# An antibody Fv against a Kre9/Knh1-like domain

The binder covers a patch of strands and adjoining loops on a yeast cell wall synthesis Kre9/Knh1-like N-terminal domain-containing protein from Agaricales. The surface mixes acidic side chains, small polar residues and hydrophobic spots.

Target sequence: MFNKIALVAAVLSPLVHALTLNTPASAVATEPLLVTWSTTPGDQPFSLELANSGSGEQIALANNVNPADESITVTLPNVSGGGFTLEAVNFGDNADVFATSAPFSISAPPS

Starting Fv: VH: EVQLQQSGAELVKAGASVKLSCPASGLDITKKNMHWVKQRPEQGLEWIGRIYAINGYTKFDPKFQGKATITADTSSNTAYLQLSSLTSEDTAVYYCARLRPLSSQYWGQGTTLTVSS VL: DIQMTQSSSSFSVSLGDRVTITCKATEDIGGFLAWYQQKPGSAPRLLISGASNLHTGVPSRFSGSGSGKDYTLSITSLQTEDVATYYCQQYKSLPYTFGGGTKLEIK

This is the structural model for those sequences.
Amino acid sequence: MFNKIALVAAVLSPLVHALTLNTPASAVATEPLLVTWSTTPGDQPFSLELANSGSGEQIALANNVNPADESITVTLPNVSGGGFTLEAVNFGDNADVFATSAPFSISAPPS
Amino acid sequence: EVQLQQSGAELVKAGASVKLSCPASGLDITKKNMHWVKQRPEQGLEWIGRIYAINGYTKFDPKFQGKATITADTSSNTAYLQLSSLTSEDTAVYYCARLRPLSSQYWGQGTTLTVSS
Amino acid sequence: DIQMTQSSSSFSVSLGDRVTITCKATEDIGGFLAWYQQKPGSAPRLLISGASNLHTGVPSRFSGSGSGKDYTLSITSLQTEDVATYYCQQYKSLPYTFGGGTKLEIK
């Protein structure tokens, strides 16, 4: 699922350069999670956070992620429930979230 | 321009309570975590806790449970720290801060609290 | 709770020195480590996050490194304005915890 938008953008979207975080299909607390996204050249390095707008949780997952890698595997913290999102957060002075996944659930860790 | 303009210095008697304020400007605290940090003279920095302002959910360092209460008022864009049953160990500078783990941070100037006997 | 230890409480330093400040965590914090500078009468200033990522406006003579439990802050060619107390902080999990600080003094 890592098609380059550059092939499509040459035809469809010449002015849009955007990182898009994919929503995990399956997430289990304390286990590895493969995070994927799409990007274009010129997207900046970012921090990856796990957020929950209901609980206010903001948990660092990875620093200084290279958008060109289009994936990273992280170990999820010991949290579970619904309403979690992945956020790509500007690294530096700007406090902007510039990509957010759709909400997803994290299952309790295996016993 | 973001400013966390903390309330002024306090001199309070042992056994009393005090409520410190942290009005924010240039930053809407509503969907943000606001943090409080204690620093005693010749001591390090100690994280007290944080509040998610929109719903009042808090997390504390266990050392401050029972001592500290953190509240927020989104209509006045202000976070508060209340300290109860004050002792000389509570004499410190207290900072409010907007801390995001991997991005920009904003710190208030600190409020000096002196607890007198 | 994750405890953070800075082994030296102070260093006597000379202008132009290379200074290395160390910080050790009681468990693997995965590089979720920040360094702060604090001068008397001022709030802490974030220098580095993610163990090695310089915050905007921080001079390039500051650098950070480390992984797992062991981290360092380095200052090359020390300047007078670098005289301060330096704190490490883990942000892998709540409660956030700080090292005890390392004060630099000109000798």

Nothing here is measured: the structures are modelled, and every effect on binding is a computed judgment of the interface. HC and LC mark the binder's heavy and light chains, each numbered sequentially. The parent sequence is the best design so far.

Trial 1. The swaps are Y to W at HC position 52 and G to E at LC 30. HC Y52 hydrogen-bonds to the target S53 backbone and rests against that loop; LC G30 has no steady contact. Predicted binding with this pair worsens sharply. No reliable pose emerges, so contacts cannot say which swap matters.

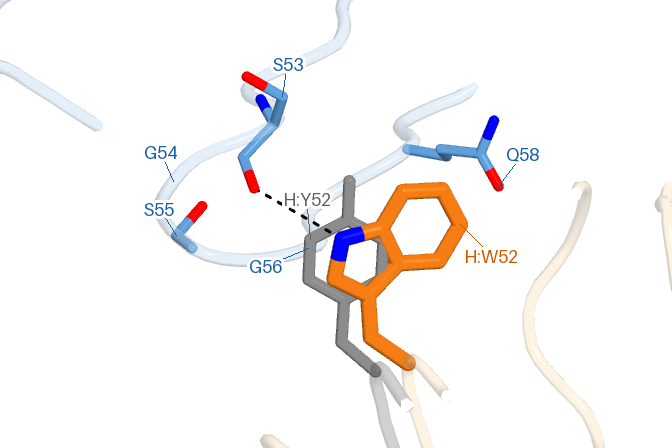
HC Y52W by target S53–G56 and Q58, with the old side chain gray, the new one orange and the target blue. Throughout, dashed lines are the polar contacts of just the one model drawn; a bond that most other predictions lack is treated as absent in the text.

Trial 2. H goes to K at LC 55, and Y to R at LC 91. The histidine hydrogen-bonds to target D93, and the tyrosine lies on target A60. The variant is predicted to show much stronger binding than the parent sequence, and both swaps are kept. LC K55 forms a salt bridge with D93, LC R91 only grazes A60, and HC P101 settles against target E49 and Q58. Charge pairing is a plausible cause, though neither swap is isolated.

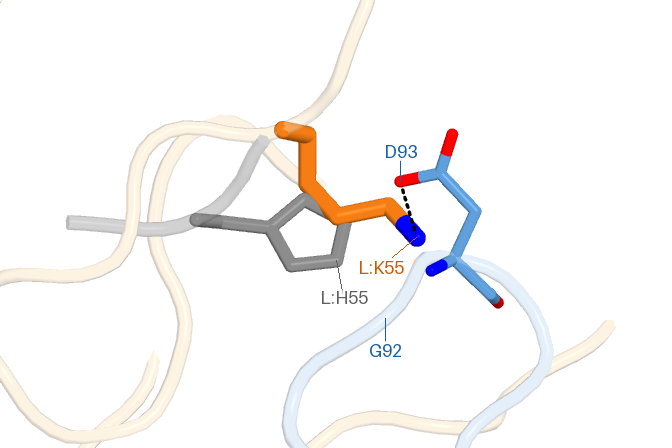
LC H55K near target G92 and D93.

Trial 3. Y to W at HC 52 returns, with L to V at HC 102. HC Y52 lines target S53–G56, while HC L102 touches target S47, N63 and F91. The variant's predicted affinity increases, and it becomes the parent sequence. HC W52 keeps the backbone hydrogen bond, and HC V102 trades N63 for target V89, perhaps a better hydrophobic fit. Tryptophan's acceptability here casts suspicion on LC E30 in trial 1.

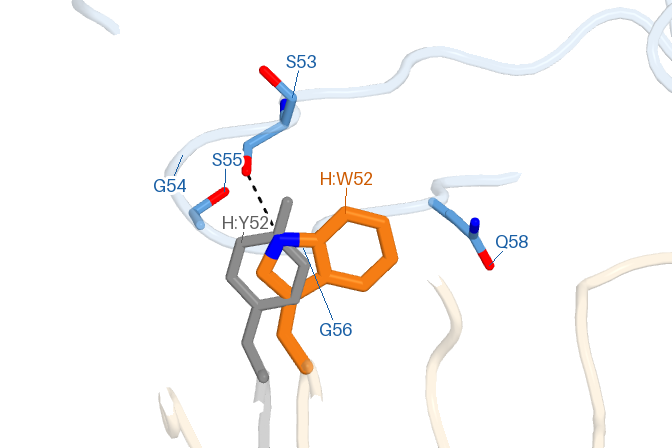
HC Y52W beside target S53–G56 and Q58.

Trial 4. Y goes to A at HC 106, and F to L at LC 32. The tyrosine hydrogen-bonds to target N94; the phenylalanine spans target A60–N63. Once these are in the sequence, affinity is expected to be much lower. HC A106 makes no steady contact, LC L32 reaches only A60, and nearby LC backbone bonds to target N63 and N64 disappear. Leucine may be too small to cover this stretch.

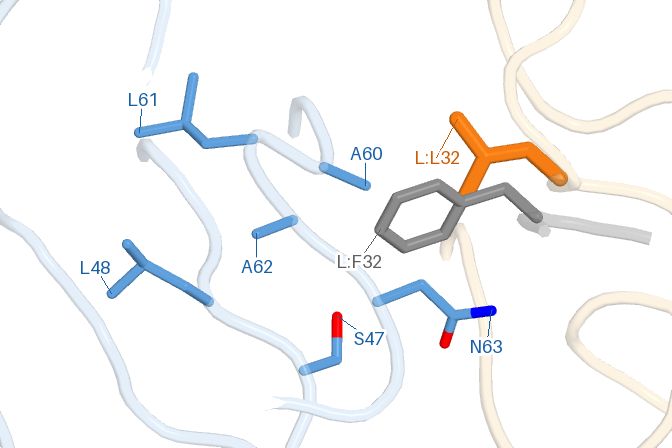
LC F32L with target S47, L48 and A60–N63.

Trial 5. The swaps are S to W at HC 103 and Q to V at HC 105. The serine hydrogen-bonds to the backbone of target F91 and G92 and touches A95; the glutamine leans on target D93. Modelled binding worsens. HC W103 retains only A95, and HC V105 loses contact. This loop probably prefers polar partners to added hydrophobic bulk.

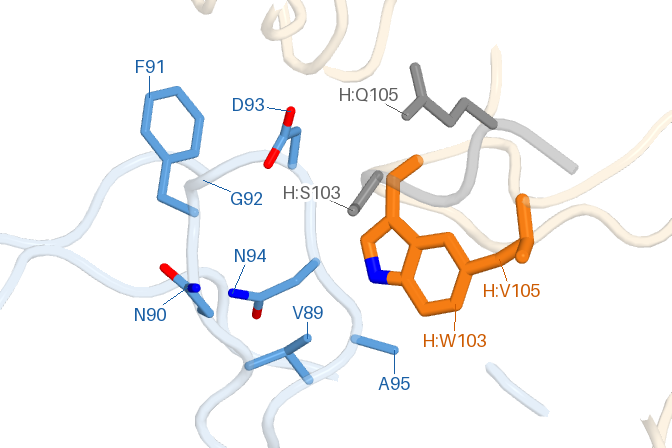
HC S103W and Q105V along target V89–A95.

Trial 6. W goes to H at HC 52, and L to Q at HC 99. The tryptophan covers target S53, S55 and G56; the leucine just brushes target Q58. The variant is expected to bind far more weakly than the parent sequence. Its pose is uncertain, leaving the smaller ring and the new polar group as unresolved suspects.

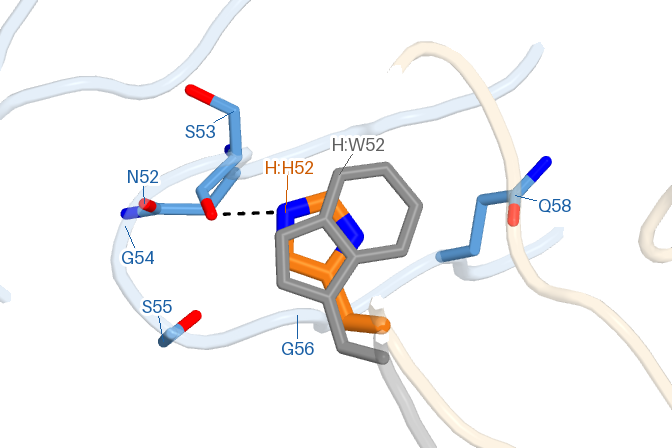
HC W52H by target N52–G56 and Q58.

Trial 7. The swaps are Y to H at HC 57 and G to S at LC 50. The tyrosine rests on target G54 and S55; the glycine's backbone hydrogen-bonds to target N63 and N64. Computed affinity decreases. HC H57 gains a bond to the G54 backbone, but LC S50 gives up the glycine's bonds and meets target F91, which HC V102 no longer touches. A side chain here may crowd the interface.

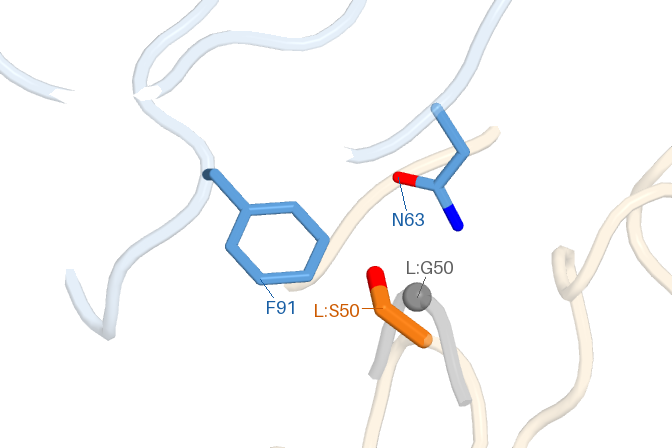
LC G50S near target N63 and F91.

Trial 8. W goes to S at HC 52, and F to Q at LC 32, replacing the rings over target S53–G56 and A60–N63. With these in place, affinity is predicted to be much lower. The complex cannot be modelled with confidence; losing broad aromatic cover at both sites is a reasonable guess at why.

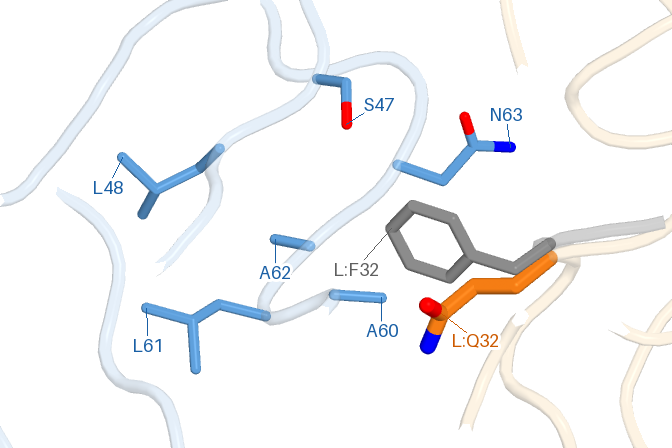
LC F32Q, laid onto the earlier design's pose, with target S47, L48 and A60–N63.

Trial 9. The swaps are L to V at HC 99 and Y to R at HC 106, whose old residues graze target Q58 and hydrogen-bond to target N94, respectively. Predicted binding worsens greatly. There is no dependable pose to explain it. Both variants at HC 99 fare badly, so the leucine may support the binder's own loop, though each has a second swap.

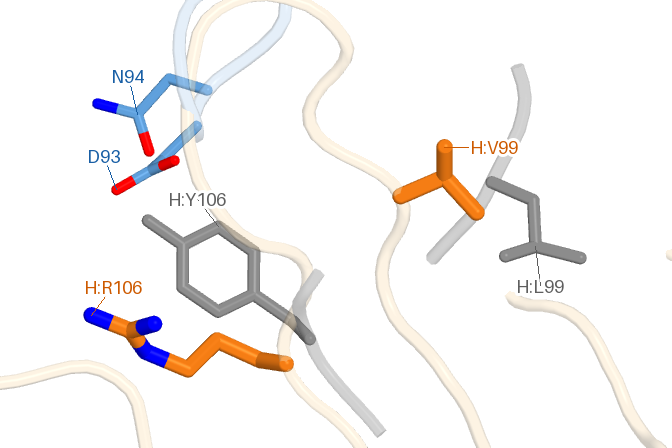
HC Y106R and L99V, laid onto the earlier design's pose, near target D93 and N94.

Trial 10. R goes to K at HC 50, and K to Y at LC 92. The old residues hydrogen-bond to the backbone of target S55 and A60, respectively. The variant is predicted to bind on par with the parent sequence, which stays. HC K50 preserves its bond, while LC Y92 does not. A new salt bridge from HC K59 to target E57 may offset the loss.

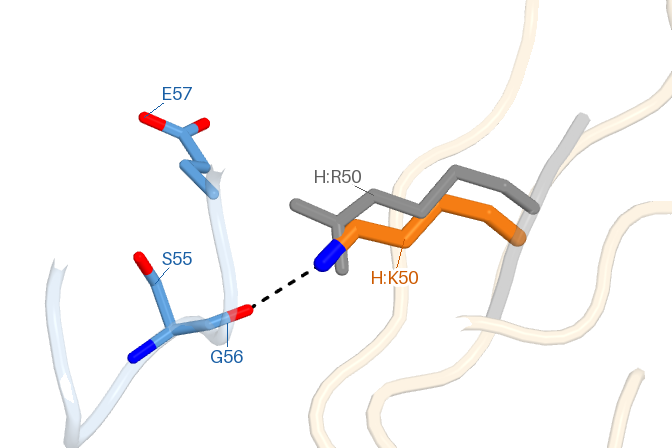
HC R50K beside target S55–E57.

Trial 11. The swaps are V to F at HC 102 and K to E at LC 55. The valine sits against target S47, V89 and F91; the lysine now hydrogen-bonds to the F91 backbone. Modelled affinity decreases steeply. HC F102 leaves V89 and F91 for target A60, A62 and N63, and LC E55 loses contact. The ring may be too large, and target D93 could repel the glutamate.

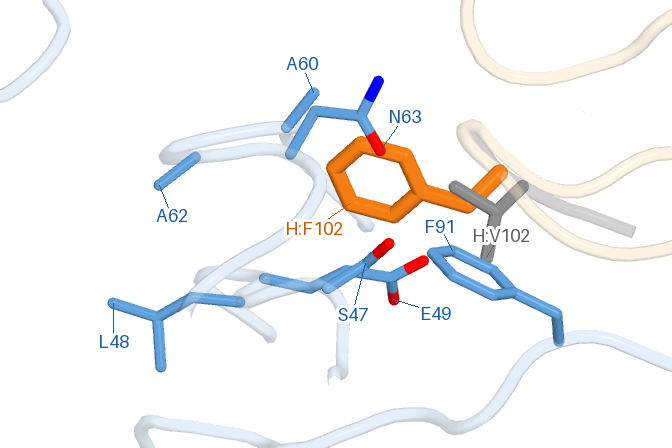
HC V102F among target S47–E49, A60, A62, N63 and F91.

Trial 12. R goes to S at HC 50, and G to E at LC 30. The arginine bonds to the target S55 backbone; the glycine skims target N63. Once both are in, expected affinity is far lower. HC S50 makes no steady contact, LC E30 only grazes target L61, and HC N33 loses its bond to target Q58. Serine is probably too short, though LC E30 is again suspect.

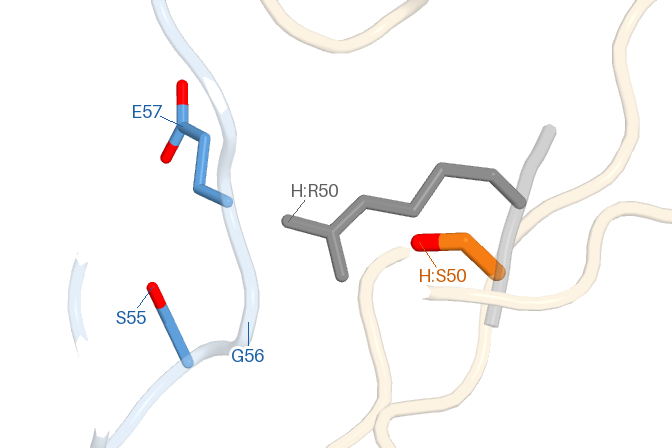
HC R50S beside target S55–E57.

Trial 13. The swaps are Y to N at HC 106 and S to E at LC 93. The tyrosine hydrogen-bonds to target N94; the serine has no steady contact. Predicted binding improves, and both swaps enter the parent sequence. Neither new residue holds the target, so direct contacts do not explain the gain, although LC K55 adds a bond to the target G92 backbone. The N94 bond appears dispensable, pointing toward LC L32 in trial 4.

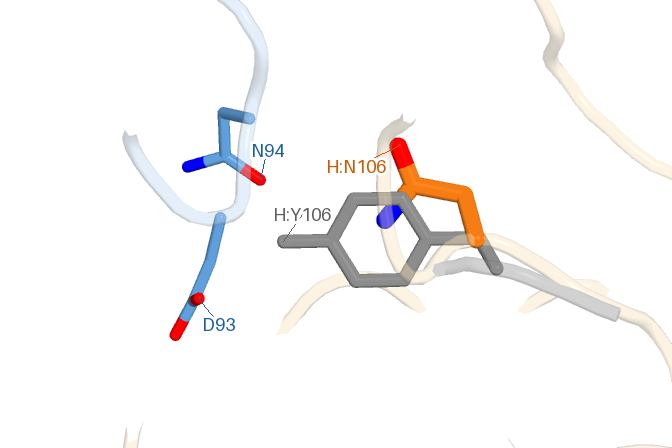
HC Y106N near target D93 and N94.

Trial 14. W goes back to Y at HC 52, and R to G at HC 100. The tryptophan lines the target S53 loop; the arginine forms salt bridges with target E49 and E87 and touches Q58, V89 and A95. The variant is expected to bind about as well as the parent sequence, which is retained. HC Y52 keeps the S53 bond, while HC G100 merely brushes Q58. The salt bridges may contribute little overall, or the tyrosine may compensate.

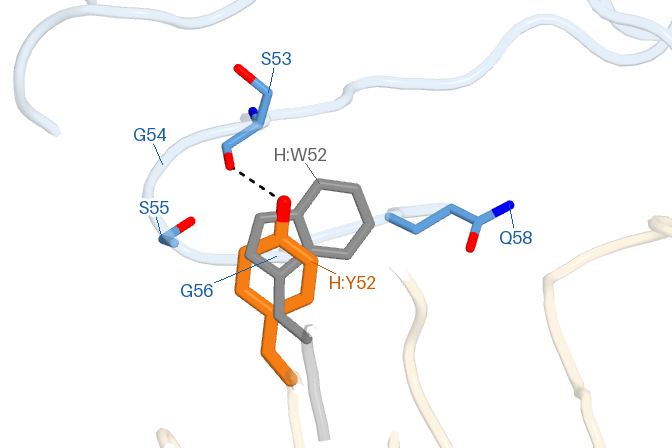
HC W52Y against target S53–G56 and Q58.

Trial 15. The swaps are N to T at HC 33 and R to N at HC 50. The asparagine hydrogen-bonds to target Q58 and the G56 backbone, the arginine to the S55 backbone. Computed affinity drops sharply. Both replacements make only glancing contact, probably lacking the reach or geometry for these bonds.

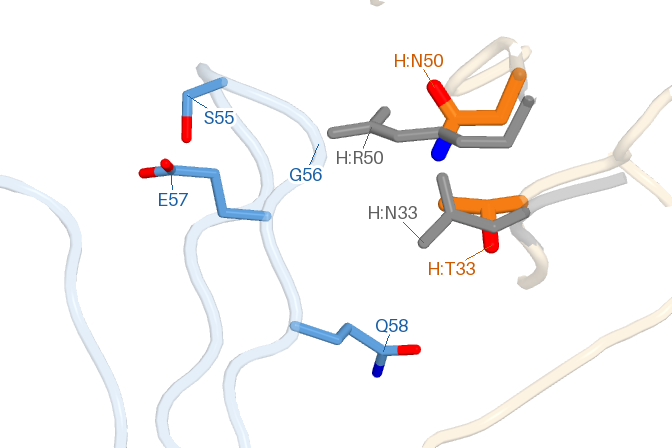
HC N33T and R50N by target S55–Q58.

Trial 16. R goes to I at HC 50, and N to S at LC 53. The arginine bonds to the target S55 backbone; the asparagine bonds to target N64 and rests on F91. With both present, predicted affinity is much lower. HC I50 only grazes target Q58, LC S53 loses contact, and HC N33, W52 and N55 lose their bonds to the target backbone. The arginine may help position that network.

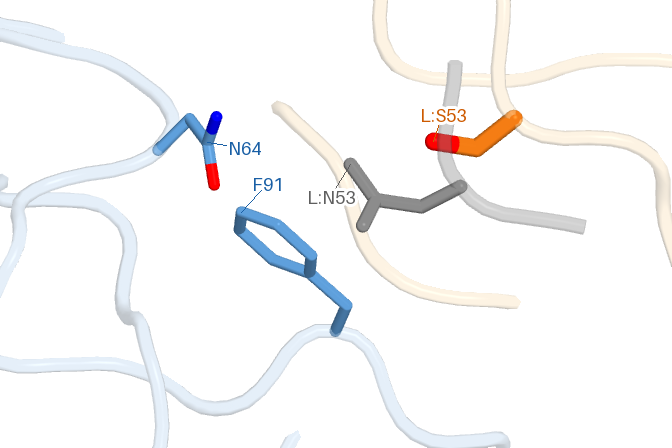
LC N53S near target N64 and F91.

The best design comes from trial 13 and carries HC W52, V102 and N106 with LC K55, R91 and E93. It is predicted to bind far better than the start, with a confidently modelled interface.

Final sequence: VH: EVQLQQSGAELVKAGASVKLSCPASGLDITKKNMHWVKQRPEQGLEWIGRIWAINGYTKFDPKFQGKATITADTSSNTAYLQLSSLTSEDTAVYYCARLRPVSSQNWGQGTTLTVSS VL: DIQMTQSSSSFSVSLGDRVTITCKATEDIGGFLAWYQQKPGSAPRLLISGASNLKTGVPSRFSGSGSGKDYTLSITSLQTEDVATYYCQQRKELPYTFGGGTKLEIK

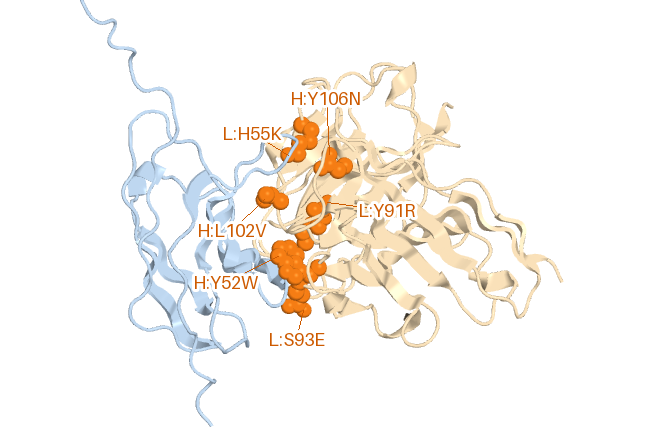
The final complex, with the target pale blue, the binder pale orange and the changed side chains as orange spheres.

The predictions favor hydrogen bonds to the exposed backbone of target S53–G56, supplied by W or Y at HC 52, a long basic residue at HC 50, and asparagines at HC 33 and 55. They favor aromatic LC F32 over target A60–N63, with LC G50 and N53 beside target N63 and N64. Compact, hydrophobic HC V102 suits target V89 and F91, while LC K55 and small, polar HC S103 suit the target F91–D93 loop. HC R100 pairs with target E49 and E87 but may be replaceable.

Because the swaps come in pairs, individual effects remain inferences. The predictions argue against shortening HC 50, removing the large rings at HC 52 or LC 32, replacing HC L99, adding bulk at HC 102, HC 103 or LC 50, and placing glutamate at LC 30 or 55.